# Mutating a minibinder against a macrolide ABC transporter ATP-binding protein

A phenylalanine on a loop of the target, the ATP-binding protein of a macrolide ABC transporter, lies where two helices of a 90-residue minibinder meet its surface. Around it are hydrophobic patches and charged side chains. All the structures and binding effects described here are computed, and none has been measured.

Target sequence: MIELKGVKKIYQMDHVKVAALRGIDLKIEEGEYVAIMGPSGSGKSTLMHIIGCLDRPTEGLYIFRNTPVHELTEEKLAEIRRDRVGFVFQNFNLLPRITARENVELPMIYKGIKAKERHQRAVELLRKVGLGARVNHKPTELSGGERQRVAIARALANEPDIILADEPTGNLDTKTEEEILKIFDQLWDEGKTIIVVTHDPEVAAHAKRIIHIRDGKIVD

Starting binder sequence: NLTFEEKRFIILSEFKEKVNKNIENLTDEEGKEIMLLFYKLLYLDSGKVKEFRKEVEKLLEKYEAKGDEKTKAAVDILSFLVNSLKSLAQ

That phenylalanine is the target's Phe92. Each trial makes one mutation in the binder and is compared with the running best, initially the starting design. Only improvements are carried forward.

## Histidine in place of Phe38

Binder Phe38, in the second helix, rests against target Phe89 and Phe92. What does histidine here do to binding?

It impairs predicted binding. Histidine keeps only the Phe92 contact, and its smaller, polar ring probably suits this aromatic patch less well.

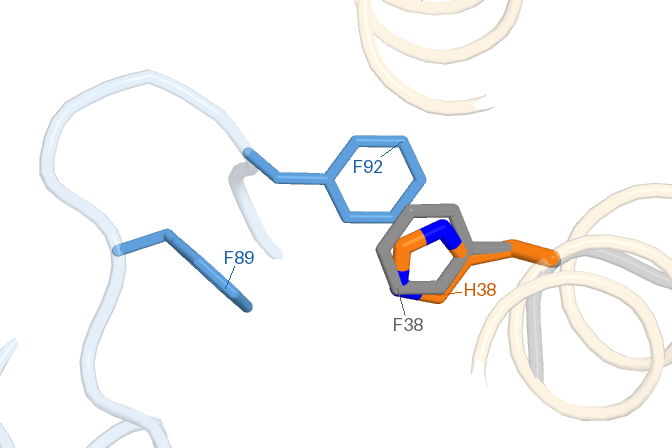
Histidine (orange) in place of binder Phe38 (gray), with target Phe89 and Phe92 in blue. Dashes in these pictures mark polar contacts in a single prediction; the text counts only contacts that most of the models share.

## Tryptophan in place of Phe38

Should tryptophan in place of binder Phe38, which spans target Phe89 and Phe92, count as a gain in binding?

No, the prediction is a loss. Tryptophan touches only Phe89, which binder Leu42 no longer reaches. The larger ring may disturb the packing around it.

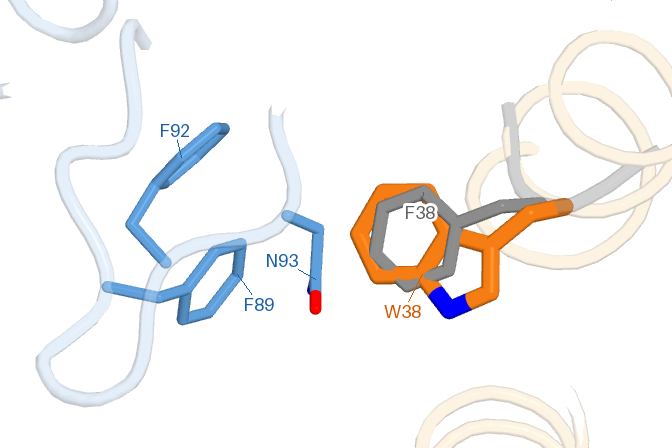
Tryptophan in place of Phe38, with target Phe89, Phe92 and Asn93.

## Leucine in place of Phe4

Binder Phe4, early in the first helix, lies against target Glu74. Does leucine here strengthen binding?

No, modelled binding stays about the same, and Phe4 is retained. Leucine makes no lasting target contact, which suggests that the ring's contact with Glu74 contributes little.

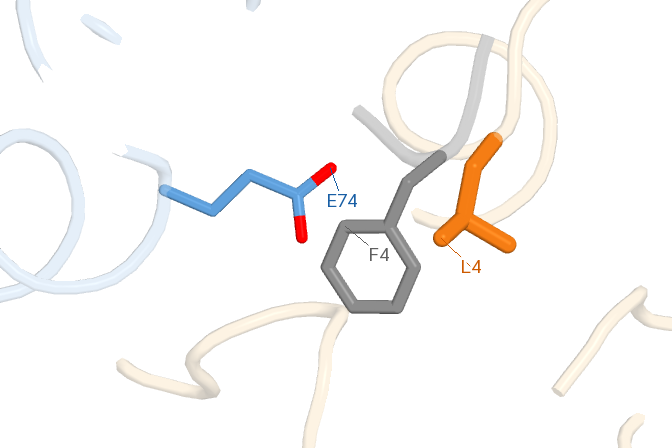
Leucine in place of Phe4, with target Glu74.

## Asparagine in place of Arg8

In the first helix, binder Arg8 hydrogen-bonds to the backbone of target Leu54 and leans on target Arg81 despite their shared charge. Does asparagine help, hurt or make no difference?

It hurts predicted binding. Asparagine has no stable contact and is probably too short to reach that backbone, a loss that relieving the repulsion apparently cannot offset.

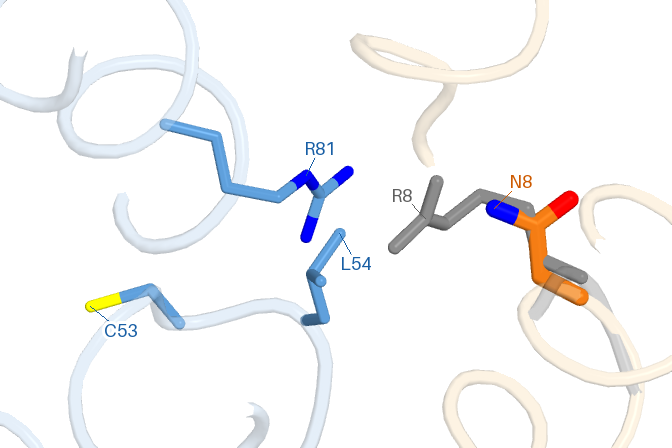
Asparagine in place of Arg8, with target Cys53, Leu54 and Arg81.

## Isoleucine in place of Leu42

Binder Leu42, late in the second helix, nestles against target Phe87 and Phe89, while its backbone hydrogen-bonds to target Arg81. How does isoleucine affect binding?

It impairs computed binding. The hydrogen bond and Phe89 contact survive, but Phe87 is lost, and binder Phe9 leaves target Leu54. Branching nearer the backbone may give the side chain a poorer fit.

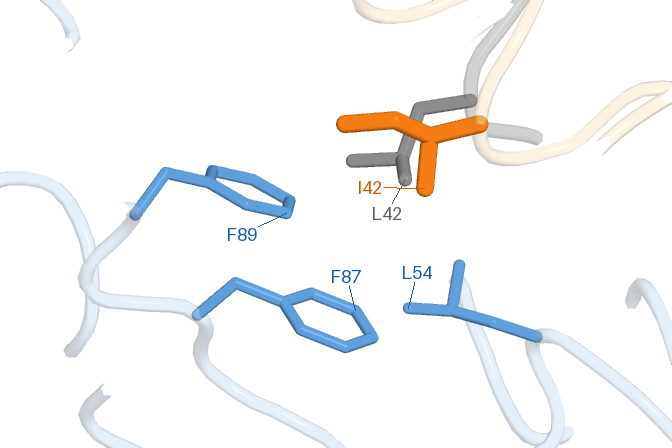
Isoleucine in place of Leu42, with target Leu54, Phe87 and Phe89.

## Histidine in place of Phe4

Is histidine in place of binder Phe4, the ring against target Glu74, a gain-of-binding mutation?

No, it is predicted to lose binding. Histidine only grazes Glu74. Since leucine gives up that contact without penalty, the contacts do not explain this result.

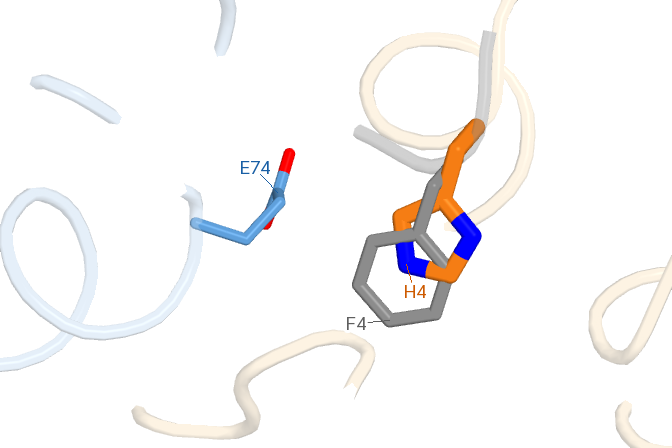
Histidine in place of Phe4, with target Glu74.

## Valine in place of Glu6

Binder Glu6, in the first helix, lies against Lys9 and Tyr11 on a target strand, forming a salt bridge with Lys9 while close to target Asp55. Does valine strengthen binding?

No, predicted binding gets weaker. Valine retains only the Tyr11 contact. Pairing with Lys9 seems to be worth more than escaping the negative charge of Asp55.

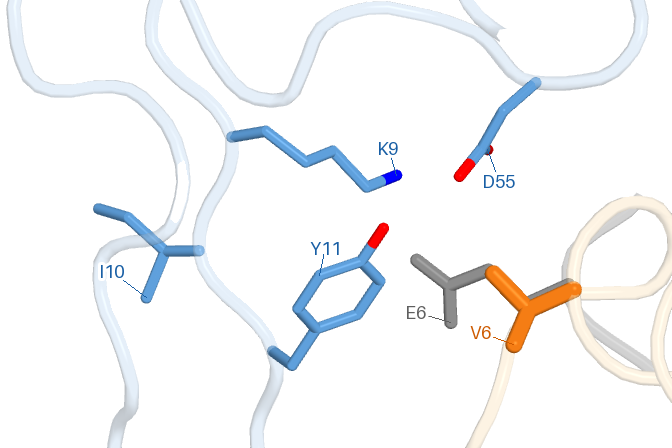
Valine in place of Glu6, with target Lys9, Tyr11 and Asp55.

## Leucine in place of Phe38

Is leucine in place of binder Phe38, against target Phe89 and Phe92, helpful, harmful or neutral?

It harms modelled binding. Leucine reaches Phe92 but not Phe89, and binder Asn20 loses its hydrogen bond to the backbone of target Asn91. Hydrophobic character alone appears insufficient here.

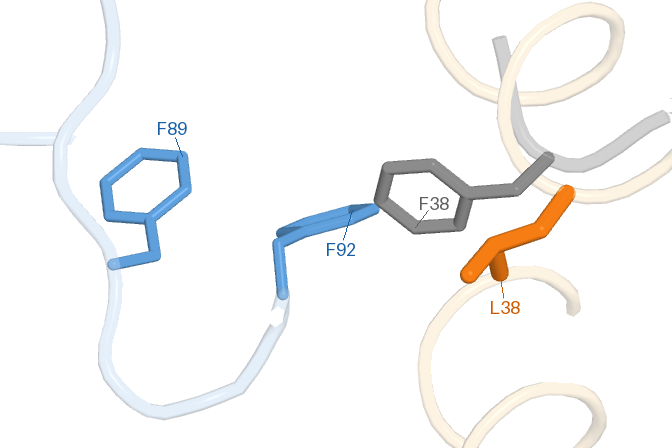
Leucine in place of Phe38, with target Phe89 and Phe92.

## Tyrosine in place of Phe38

Tyrosine in place of binder Phe38 adds a hydroxyl to the ring that meets target Phe89 and Phe92. What happens to binding?

It is predicted to suffer. Tyrosine merely brushes Phe89, and binder Leu42 loses that partner. The hydroxyl may be hard to accommodate among nonpolar rings.

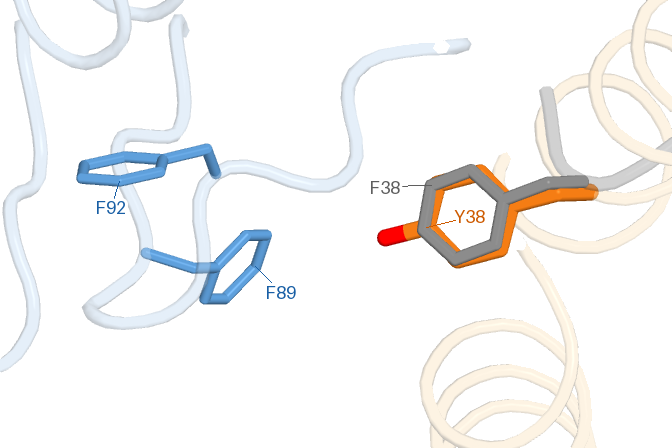
Tyrosine in place of Phe38, with target Phe89 and Phe92.

## Arginine in place of Lys40

Binder Lys40, in the second helix, lies along target Tyr110. Should arginine here be considered a gain?

No, the computed effect is neutral, so lysine stays. Arginine makes the same contact, suggesting that either long, positive side chain can cover the ring.

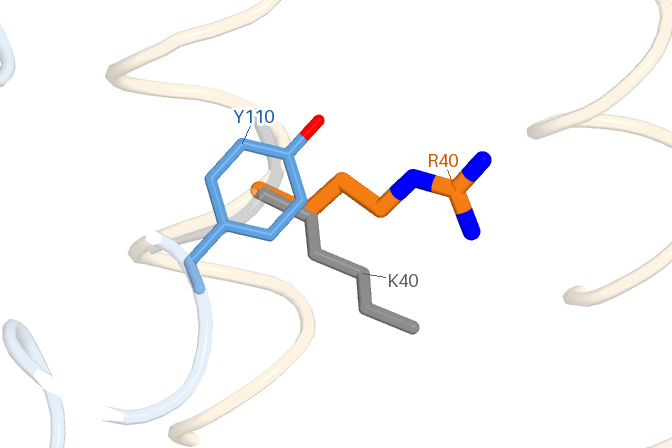
Arginine in place of Lys40, with target Tyr110.

## Valine in place of Phe38

Does valine in place of binder Phe38, the partner of target Phe89 and Phe92, strengthen binding?

No, binding is expected to weaken. Valine touches Phe92, as binder Tyr39 now does, but neither valine nor binder Leu42 reaches Phe89. It is probably too small to fill the ring's space.

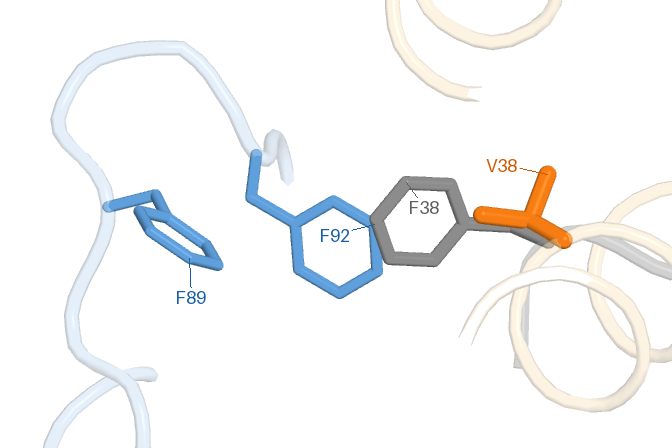
Valine in place of Phe38, with target Phe89 and Phe92.

## Methionine in place of Tyr39

Binder Tyr39, in the second helix, sits against target Leu106, Pro107 and Arg154, and hydrogen-bonds to that arginine. Does methionine help, hurt or change nothing?

It hurts predicted binding severely. The binder can no longer be placed reliably, so new contacts cannot be described. Tyrosine plausibly acts as an anchor, which a flexible chain without a ring or hydroxyl cannot replace.

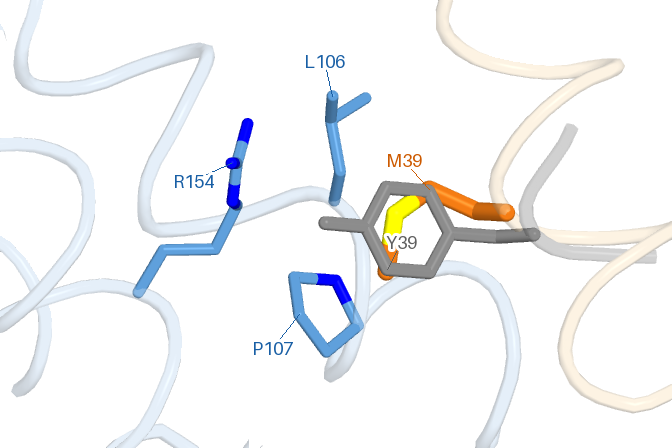
Methionine in place of Tyr39, with target Leu106, Pro107 and Arg154.

## Tryptophan in place of Glu5

Binder Glu5, in the first helix, forms a salt bridge with target Arg56, touches target Leu77 and sits near the like charge of target Glu74. How does tryptophan affect binding?

It greatly impairs predicted binding, leaving no trustworthy bound arrangement. The bulky ring may not fit here, although there are no dependable contacts to confirm this.

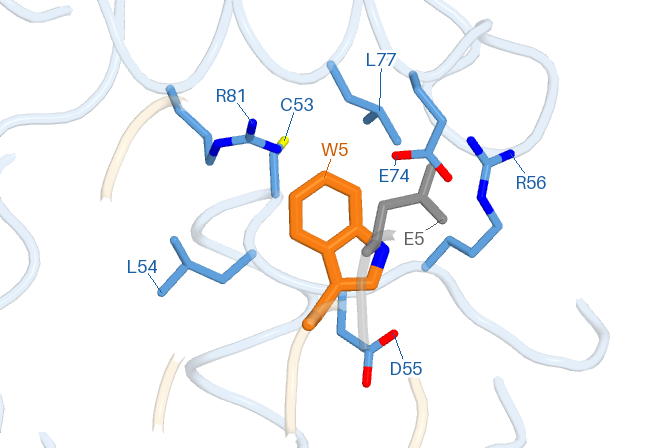
Tryptophan in place of Glu5, with target residues including Asp55, Arg56, Glu74 and Leu77.

## Aspartate in place of Tyr43

Binder Tyr43 ends the second helix, against target Arg81, Arg82 and Tyr110. Is aspartate here a gain-of-binding mutation?

Yes, it gains predicted binding and joins the running best. Aspartate forms a salt bridge with Arg82 and hydrogen-bonds to Tyr110 while still resting on it. A negative charge likely suits this arginine-rich corner. Farther away, binder Asn20 and Glu24 gain hydrogen bonds to target Asn93 and Arg97 respectively, while binder Asp28 loses its salt bridges.

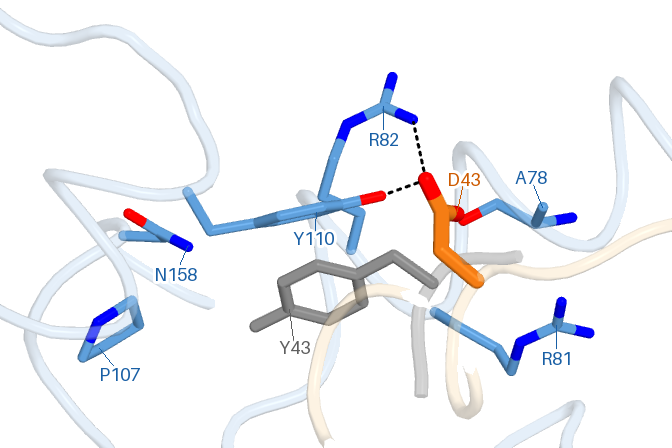
Aspartate in place of Tyr43, with target residues including Arg81, Arg82 and Tyr110.

## Leucine in place of Glu5

In the running best, now carrying Asp43, binder Glu5 touches target Arg56 and pairs with its charge, still close to target Glu74. Does leucine strengthen binding?

Yes, modelled binding strengthens, and the mutation is carried forward. Leucine settles against target Asp55 and Arg56, while binder Asp43 gains a salt bridge with target Arg81 and contact with target Ala78. Leucine probably relieves the repulsion from Glu74 and supplies packing without tryptophan's bulk.

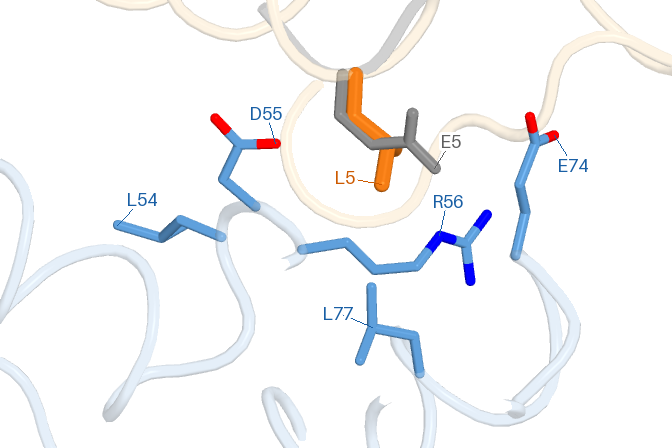
Leucine in place of Glu5, with target residues including Asp55, Arg56 and Glu74.

## Glutamine in place of Glu24

Binder Glu24, late in the first helix, touches target Pro96, and its backbone hydrogen-bonds to target Arg97. Is glutamine helpful, harmful or neutral?

It is predicted to be neutral and is not kept. Glutamine preserves these interactions, which presumably need no side-chain charge.

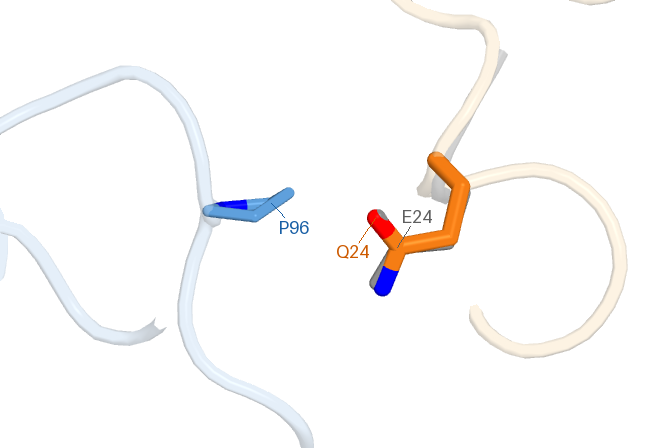
Glutamine in place of Glu24, with target Pro96.

## Arginine in place of Asp45

Binder Asp45, in the loop after the second helix, touches the similarly charged target Glu74. What does arginine do to binding?

It has essentially no computed effect, so aspartate remains. Arginine lies against target Glu74 and Glu75 and forms a salt bridge with the latter. Exposure to water and loop flexibility may cancel the benefit.

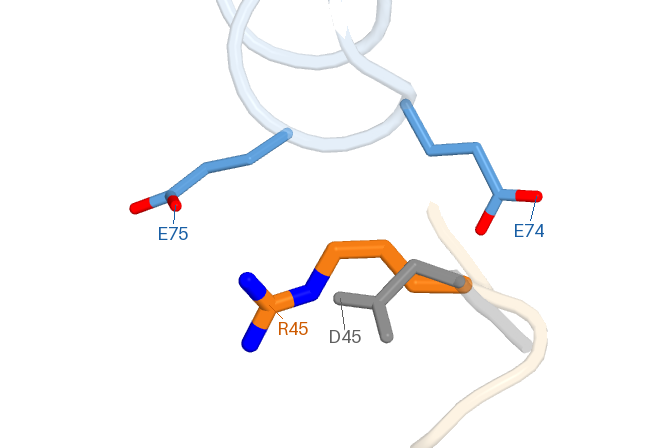
Arginine in place of Asp45, with target Glu74 and Glu75.

## The final design and what the target wants

The overall best carries aspartate in place of Tyr43 and leucine in place of Glu5. It is predicted to bind far better than the starting design, with a confidently modelled interface.

Final binder sequence: NLTFLEKRFIILSEFKEKVNKNIENLTDEEGKEIMLLFYKLLDLDSGKVKEFRKEVEKLLEKYEAKGDEKTKAAVDILSFLVNSLKSLAQ

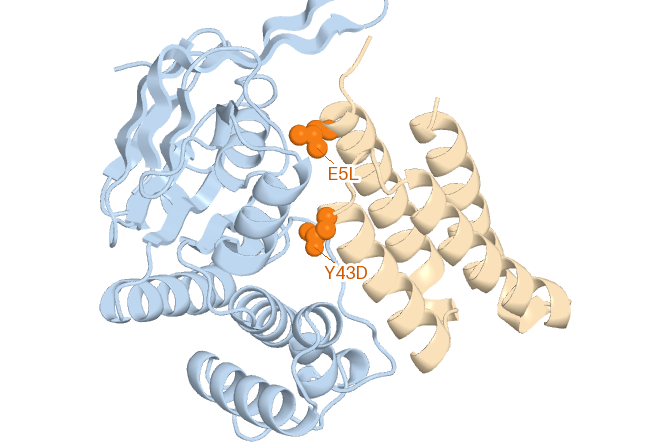
The final complex, with the target pale blue, the binder pale orange, and binder Leu5 and Asp43 as orange spheres.

On the binder's second helix, the predictions favor closely fitted hydrophobic side chains: Phe38 against target Phe92, Tyr39 against target Leu106, Pro107 and Tyr110, and leucine rather than isoleucine at position 42. Their contacts shift as the design changes, with Leu42 ending against target Arg81, so explanations based on the starting contacts remain tentative. Binder position 43 does better with aspartate, facing target Arg81 and Arg82.

On the first helix, they favor a medium-sized nonpolar residue at position 5, Glu6 paired with target Lys9, and Arg8 reaching the backbone of target Leu54. Binder positions 24, 40 and 45 tolerate the mutations tried, and even an added salt bridge need not improve predicted binding. The changes to avoid in the binder are tryptophan at position 5 and methionine at 39 above all, along with histidine at 4, valine at 6, asparagine at 8 and every tested substitute for Phe38.